Designing an antibody against a Myxococcia zinc-finger protein

A loop glutamate sits where the heavy and light chains of our antibody Fv both reach their target, a transcription factor zinc-finger domain-containing protein from Myxococcia. The site also includes several aspartates, a stretch of helix and some small hydrophobic side chains. Every structure and binding change here is computed rather than measured.

The target, possibly one domain of the full protein: MDCPRCSVELNEIAHEDSAVQRCAECGGIWVGDAADLNKVLLHANLPALSALGGYVNADEISGMCPACNVDLVVVEGGEKRSLAYDTCESCGGIWVDGTEDEPAAELDWKGATSQVVAFFKAFAKKK

The starting antibody: VH: QVQLVQSGAEVKKPGASVKVSCKASGYKFTSFSINWVRQAPGQGLEWMGEIFPFDGLTYYDEKFQGRVTMTRDTSISTAYMELSRLRSDDTAVYYCARGVYPGMFIPDYWGQGTTVTVSS VL: DIQMTQSPSFLSASVGDRVTITCRASQSVLKLLAWYQQKPEKAPKRLIYKASKLDSGVPSRFSGSGSGTEFTLTISSLQPEDFATYYCQQAYWRPWTFGQGTKLEIK

Computed backbone of the complex, before any changes:
């Protein structure tokens, strides 16, 4: 699986029966299984994906799905629609960009999921 | 292989209810949505609503609001659609179809369909 | 609700013909449009998603184009197995809506 931003191979971060993939170059995170993401969100007292909302922007070129090699679509949200994640129309996987200029070379499950939770806390804010 | 297998044909009288099942296999049931689409004889396709098996959240077309109930049982990977107060114009083939989050519906897999006939 | 209007509703053609089916949306759906083929007594089969992306295992004679409100499905050289009903469907906004269908019959 390749990073949709950097084209380098993603590093798998597994925990129990769940996994995410992370790019060590940009710090972005791929969650290939929407149920795994929903578990992470629910554990953090956030709504599941079904209730998060967002505005789909399919005209924006955003990168290739790591699993399916098709174009990702952009979903905009947060205050003034200032935040975006990417999703695959084919497999439903989710990409969240990294937030740091120089991300850590490695990150564990807690670090990776905390990054995703922080993004979706901001994304779930209404206007 | 992804499969959606629906319950068998039903014959009902006006005023009755019907409950159609859709058993999913070959994928993680809670990772995708399930949508219900119907097709009256000789007519086009009509989206009825969707359920997200992970949390049970539903969205219905206003046309069916108050008559349709969509549920799921995650322990047996099965979705259900119940339509009440049936009328003769509810005679149709009812399909379940798999969708993705966050609520884009471009189904890649469909059930075989369930024929519901409503006649007096 | 976003209305999807297909044209033509019926089309008669011969094997080897080039066939074009048009779909119009009542408002922009960006590129969030799919095309389906349905044969009698069978569930629809997805051919194209995101207006122009060919689904896995679909023959290359099928192609899709368009964005916004105007979309086209083209079959470049019609084969016997292509006689079916074709539907467009928007995936932009609930309720998800289909075109009324185009029945393609053998001449």
């Amino acid at each position: 699986m390749d990073c949709p931003r950097c084209s380098v191979e993603l590093n798998e971060i597994a925990h129990e029966d769940s996994a995410v993939q992370r790019c060590a170059e940009c710090g972005g995170i791929w969650v290939g299984d929407a149920a795994d993401l929903n578990k992470v969100l629910l554990h953090a007292n956030l709504p599941a994906l079904s209730a998060l909302g967002g505005y789909v922007n399919a005209d924006e070129i955003s990168g290739m799905c790591p699993a399916c090699n098709v174009d990702l679509v952009v979903v905009e949200g947060g205050e003034k629609r200032s935040l975006a994640y990417d999703t695959c129309e084919s497999c439903g996987g989710i990409w969240v960009d990294g937030t740091e200029d120089e991300p850590a070379a490695e990150l564990d499950w807690k670090g990776a999921t905390s990054q995703v939770v922080a993004f979706f806390k901001a994304f779930a804010k209404k206007k | 292989q992804v499969q959606l297998v629906q319950s068998g044909a039903e014959v009902k009288k006006p005023g009755a209810s019907v409950k159609v099942s859709c058993k999913a296999s070959g994928y993680k049931f809670t990772s995708f949505s399930i949508n219900w689409v119907r097709q009256a004889p000789g007519q086009g396709l009509e989206w009825m609503g969707e359920i997200f098996p992970f949390d049970g959240l539903t969205y219905y077309d206003e046309k069916f609001q108050g008559r349709v109930t969509m549920t799921r049982d995650t322990s047996i990977s099965t979705a259900y659609m119940e339509l009440s107060r049936l009328r003769s114009d509810d005679t149709a083939v009812y399909y379940c179809a798999r969708g993705v989050y966050p609520g884009m519906f471009i189904p890649d897999y469909w059930g075989q369909g369930t024929t519901v006939t409503v006649s007096s | 609700d976003i209305q999807m209007t297909q044209s033509p509703s019926f089309l008669s053609a011969s094997v080897g013909d080039r066939v074009t089916i048009t779909c119009r949306a009542s408002q922009s759906v960006l590129k969030l449009l799919a095309w389906y083929q349905q044969k009698p007594e069978k569930a629809p089969k997805r051919l194209i998603y995101k207006a122009s992306k060919l689904d896995s295992g679909v023959p290359s004679r099928f192609s899709g184009s368009g964005s916004g409100t105007e979309f086209t499905l083209t079959i470049s050289s019609l084969q016997p197995e292509d006689f079916a009903t074709y539907y467009c469907q928007q995936a932009y906004w609930r309720p998800w809506t289909f075109g009324q269908g185009t029945k393609l019959e053998i001449k």

Numbering runs sequentially along each chain, not by an antibody scheme. Antibody residues are labelled heavy or light, and each mutant is built on and compared with the template, the best design so far.

Mutant 1. Heavy K28R changes a CDR-H1 lysine that forms salt bridges with target D33 and D36, close to the positive charge of target K39. Is arginine predicted to enhance affinity, reduce it or be neutral? Result: affinity-enhancing in the model, so K28R joins the template. Arginine keeps both bridges, still near target K39, and also packs against target D33 and A35. Its broad, flat guanidinium group probably adds surface contact while preserving the charge pairing.

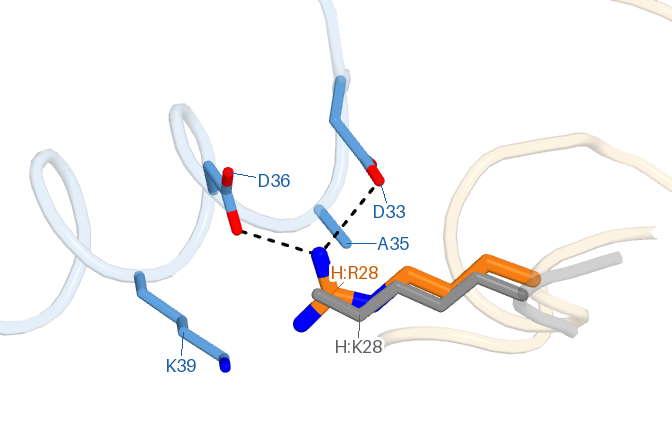
Heavy K28R, with the old side chain in gray, the new one in orange, and target D33, A35, D36 and K39 in blue. Only one of the repeated predictions is pictured each time, with dashes for its possible hydrogen bonds; the description keeps to bonds found in a majority of the models.

Mutant 2. Light L32W puts a bulky ring in place of a CDR-L1 leucine resting on target V56 and A58. Keep, cut or indifferent? Result: cut; predicted binding worsens. Tryptophan retains those partners and reaches target V73, while light Y49 picks up target E89. These added contacts do not explain the loss, though the ring may be an awkward fit.

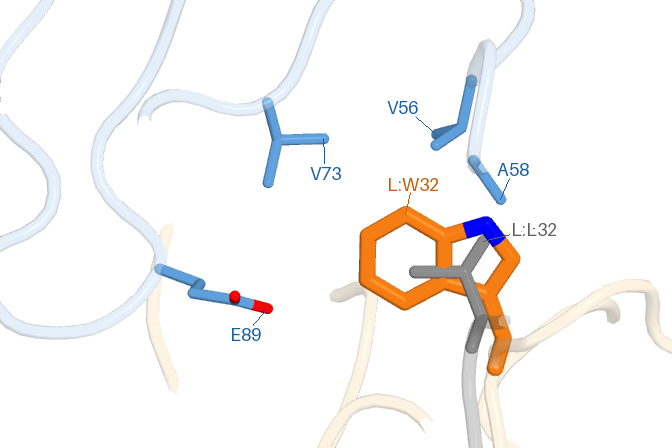
Light L32W with target V56, A58, V73 and E89.

Mutant 3. Heavy F54V shrinks a CDR-H2 phenylalanine that lies against A35, N38 and K39 of the target helix, as well as target L42 and A48. Is this mutant predicted to bind more strongly? Result: no, it is expected to bind far more weakly. The model cannot place it reliably, so there are no new contacts to read. Valine is plausibly too short to cover the surface the ring spans.

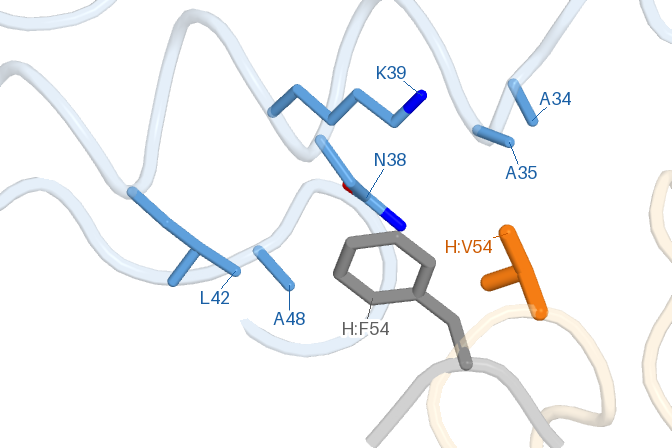
Heavy F54V with target A35, N38, K39, L42 and A48.

Mutant 4. Light L30S swaps a CDR-L1 leucine, which leans on target D59, for a small polar residue. Should we expect higher, lower or unchanged affinity? Result: higher predicted affinity, and L30S is carried forward. Serine forms a hydrogen bond with target D59. A hydroxyl is likely a better neighbour for that carboxylate than a greasy side chain, which screens it from water and offers no bond in return.

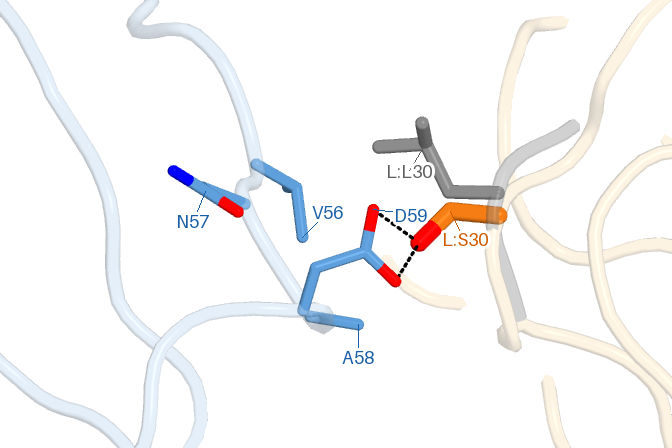
Light L30S with target V56, N57, A58 and D59.

Mutant 5. Heavy S31H replaces the CDR-H1 serine that hydrogen bonds to target D33. What is the call: keep, cut or indifferent? Result: cut; computed binding worsens sharply. No trustworthy bound arrangement emerges. Histidine can also donate a hydrogen bond, so the trouble may be its size and geometry at the start of the target helix.

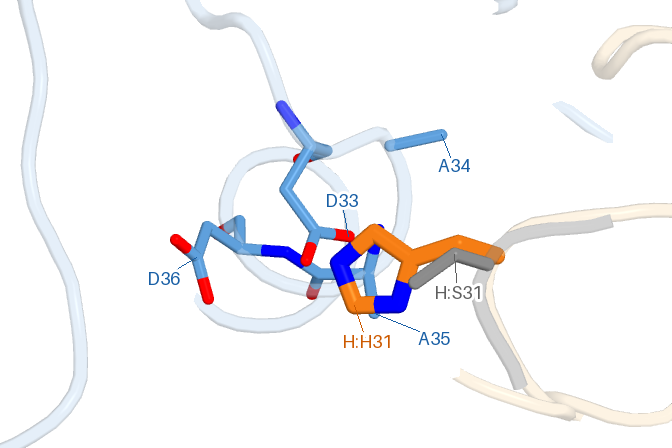
Heavy S31H, laid onto the template's pose, with target D33, A34, A35 and D36.

Mutant 6. Heavy T30L alters a CDR-H1 threonine that only grazes target A35. Does the model favor leucine here? Result: no, predicted binding is comparable, and threonine stays. Leucine also just brushes target A35, which suggests this position is too peripheral for extra hydrophobic surface to count.

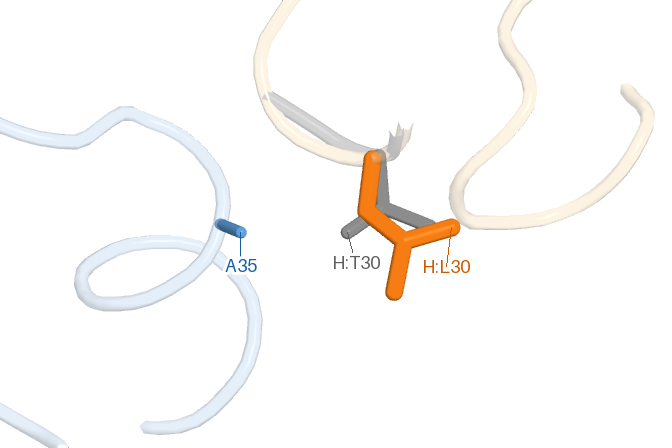
Heavy T30L with target A35.

Mutant 7. Heavy F32S removes a CDR-H1 ring that sits against C91 in a target loop. Is the modelled effect enhancing, reducing or neutral? Result: a large reduction in predicted affinity. Serine makes no lasting contact with the target, and heavy F54 trades target A35 for A48. The lost ring may both cover the cysteine and help seat the neighbouring antibody loop.

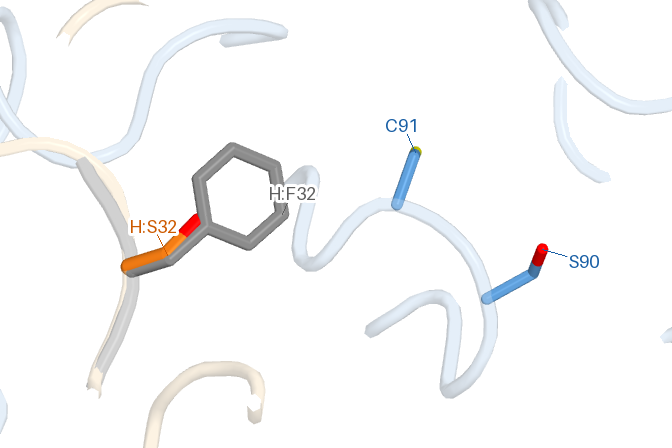
Heavy F32S with target S90 and C91.

Mutant 8. Heavy F52R introduces a charge where a CDR-H2 phenylalanine presses against target S50. Do we keep it, cut it or shrug? Result: cut; predicted binding is far worse. The model finds no dependable way to seat this mutant. A flexible cation is probably a poor substitute for a flat ring beside this uncharged stretch of target loop.

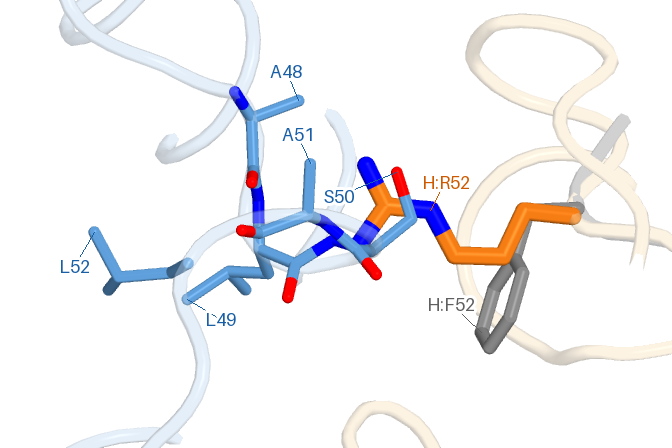
Heavy F52R, laid onto the template's pose, with target A48, L49, S50, A51 and L52.

Mutant 9. Heavy F32Y adds a hydroxyl to the CDR-H1 ring that covers target C91. Is tighter binding predicted? Result: no, it appears comparable, so the template keeps phenylalanine. Tyrosine rests on target C91 too. Set beside the serine mutant, this suggests that the ring is what matters and the hydroxyl is merely tolerated.

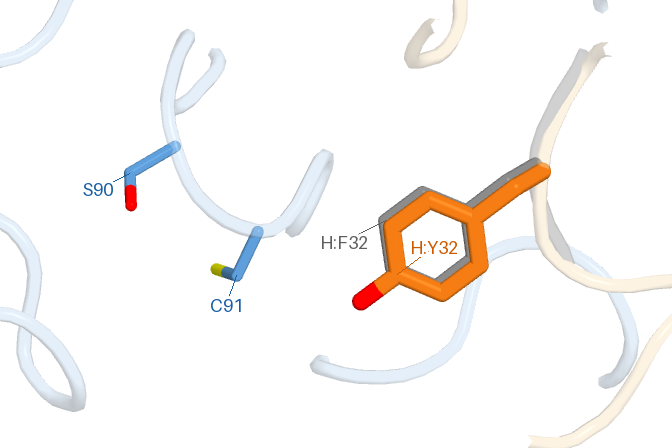
Heavy F32Y with target S90 and C91.

Mutant 10. Light K53R changes a CDR-L2 lysine that forms a salt bridge with target D71. How does it classify: enhancing, reducing or neutral? Result: neutral for predicted affinity, and lysine stays. Arginine makes the same bridge and gains nothing else, so either positive side chain seems to serve.

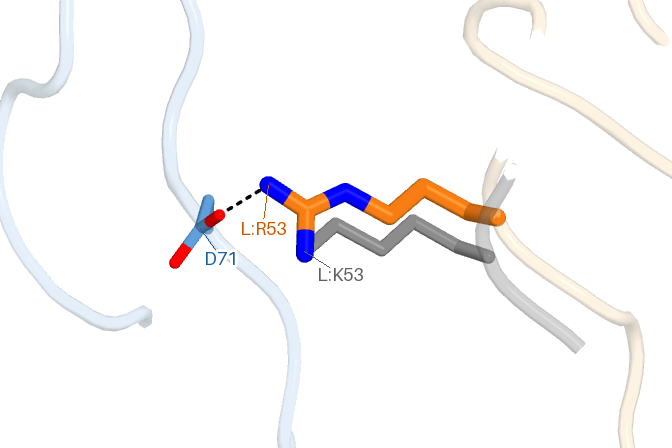
Light K53R with target D71.

Mutant 11. Heavy R28E reverses the charge of the CDR-H1 arginine that pairs with target D33 and D36 and lies against target A35. Keep, cut or indifferent? Result: cut; modelled binding falls steeply. The salt bridges vanish, leaving only a glancing contact with target D33. Repulsion from the aspartates likely outweighs any attraction to nearby target K39.

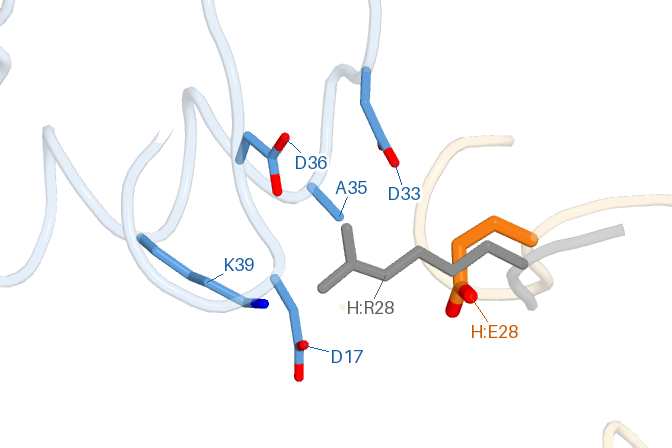
Heavy R28E with target D17, D33, A35, D36 and K39.

Mutant 12. Heavy M104F places a ring where a CDR-H3 methionine touches target V56 and E89. Is it expected to bind more strongly? Result: no, predicted binding is about the same, and methionine remains. Phenylalanine holds on to target E89 and exchanges V56 for T87, while heavy F54 gains target A48. One set of packing contacts appears to be worth about as much as the other.

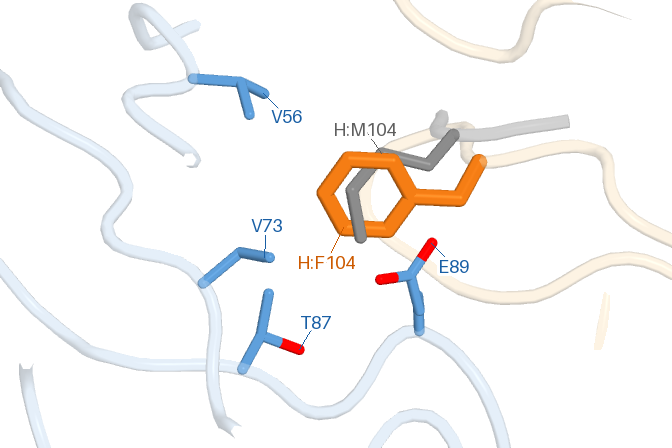
Heavy M104F with target V56, V73, T87 and E89.

Mutant 13. Heavy L57D puts an acid in place of the CDR-H2 leucine lying across target S50 and A51. Does computed affinity rise, fall or hold? Result: it is predicted to fall, so leucine stays. Aspartate hydrogen bonds to target S50 but gives up the packing. That bond probably cannot repay both the lost contact and the cost of stripping water from a charge.

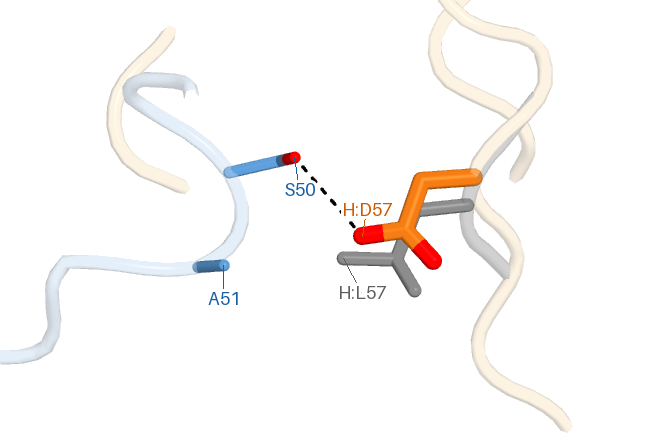
Heavy L57D with target S50 and A51.

Mutant 14. Light K50R changes a CDR-L2 lysine that, in the current template, only skims target A58, D71, L72, V73 and E89. What is the call on arginine? Result: keep; predicted binding improves, and K50R enters the template. Arginine forms a salt bridge with target E89, hydrogen bonds to the backbone of target D71, and packs against target A58, V73 and E89. Its longer reach and additional donors likely turn loose proximity into a defined fit.

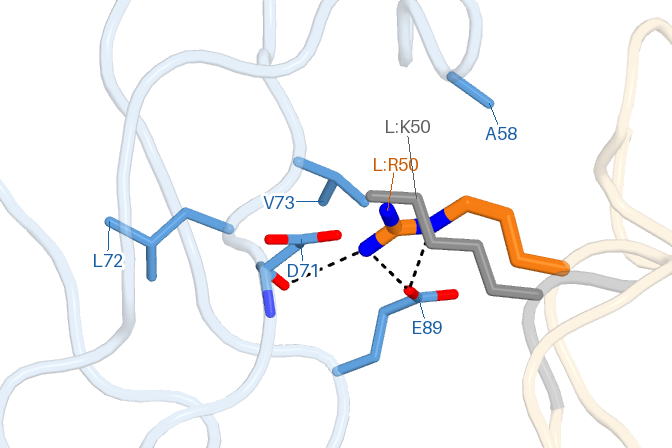
Light K50R with target A58, D71, L72, V73 and E89.

The best design overall combines heavy K28R, light L30S and light K50R. It is predicted to bind far better than the start, and its interface is modelled with confidence.

Its sequence: VH: QVQLVQSGAEVKKPGASVKVSCKASGYRFTSFSINWVRQAPGQGLEWMGEIFPFDGLTYYDEKFQGRVTMTRDTSISTAYMELSRLRSDDTAVYYCARGVYPGMFIPDYWGQGTTVTVSS VL: DIQMTQSPSFLSASVGDRVTITCRASQSVSKLLAWYQQKPEKAPKRLIYRASKLDSGVPSRFSGSGSGTEFTLTISSLQPEDFATYYCQQAYWRPWTFGQGTKLEIK

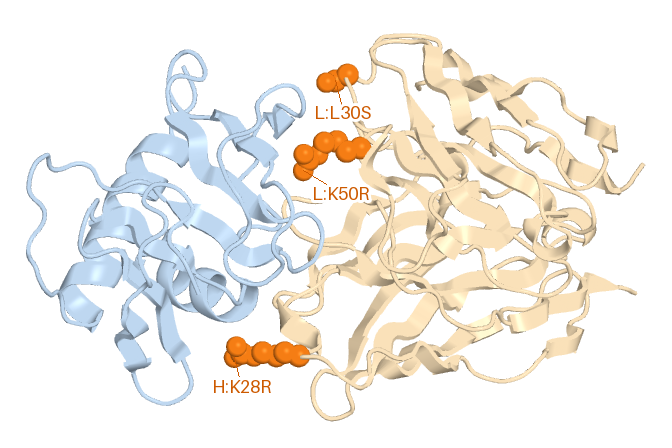
The whole final complex, with the target in pale blue, the antibody in pale orange and the side chains that differ from the start as orange spheres.

So what does this target want? The predictions favor positive charges and hydrogen bond donors facing its acids: arginine at heavy 28 for target D33 and D36, arginine at light 50 for target E89, and either lysine or arginine at light 53 for target D71. Arginine seems to beat lysine where it adds contacts. Small serines suit heavy 31 and light 30, facing target D33 and D59 respectively.

For packing, the predictions favor phenylalanine at heavy 52 and 54, phenylalanine or tyrosine at heavy 32, and leucine at heavy 57 and light 32. Heavy 104 accepts methionine or phenylalanine against target E89, and leucine adds nothing at peripheral heavy 30. They argue against acids at heavy 28 or 57, arginine at heavy 52, small replacements for the rings at heavy 32 and 54, and bulky rings at heavy 31 or light 32.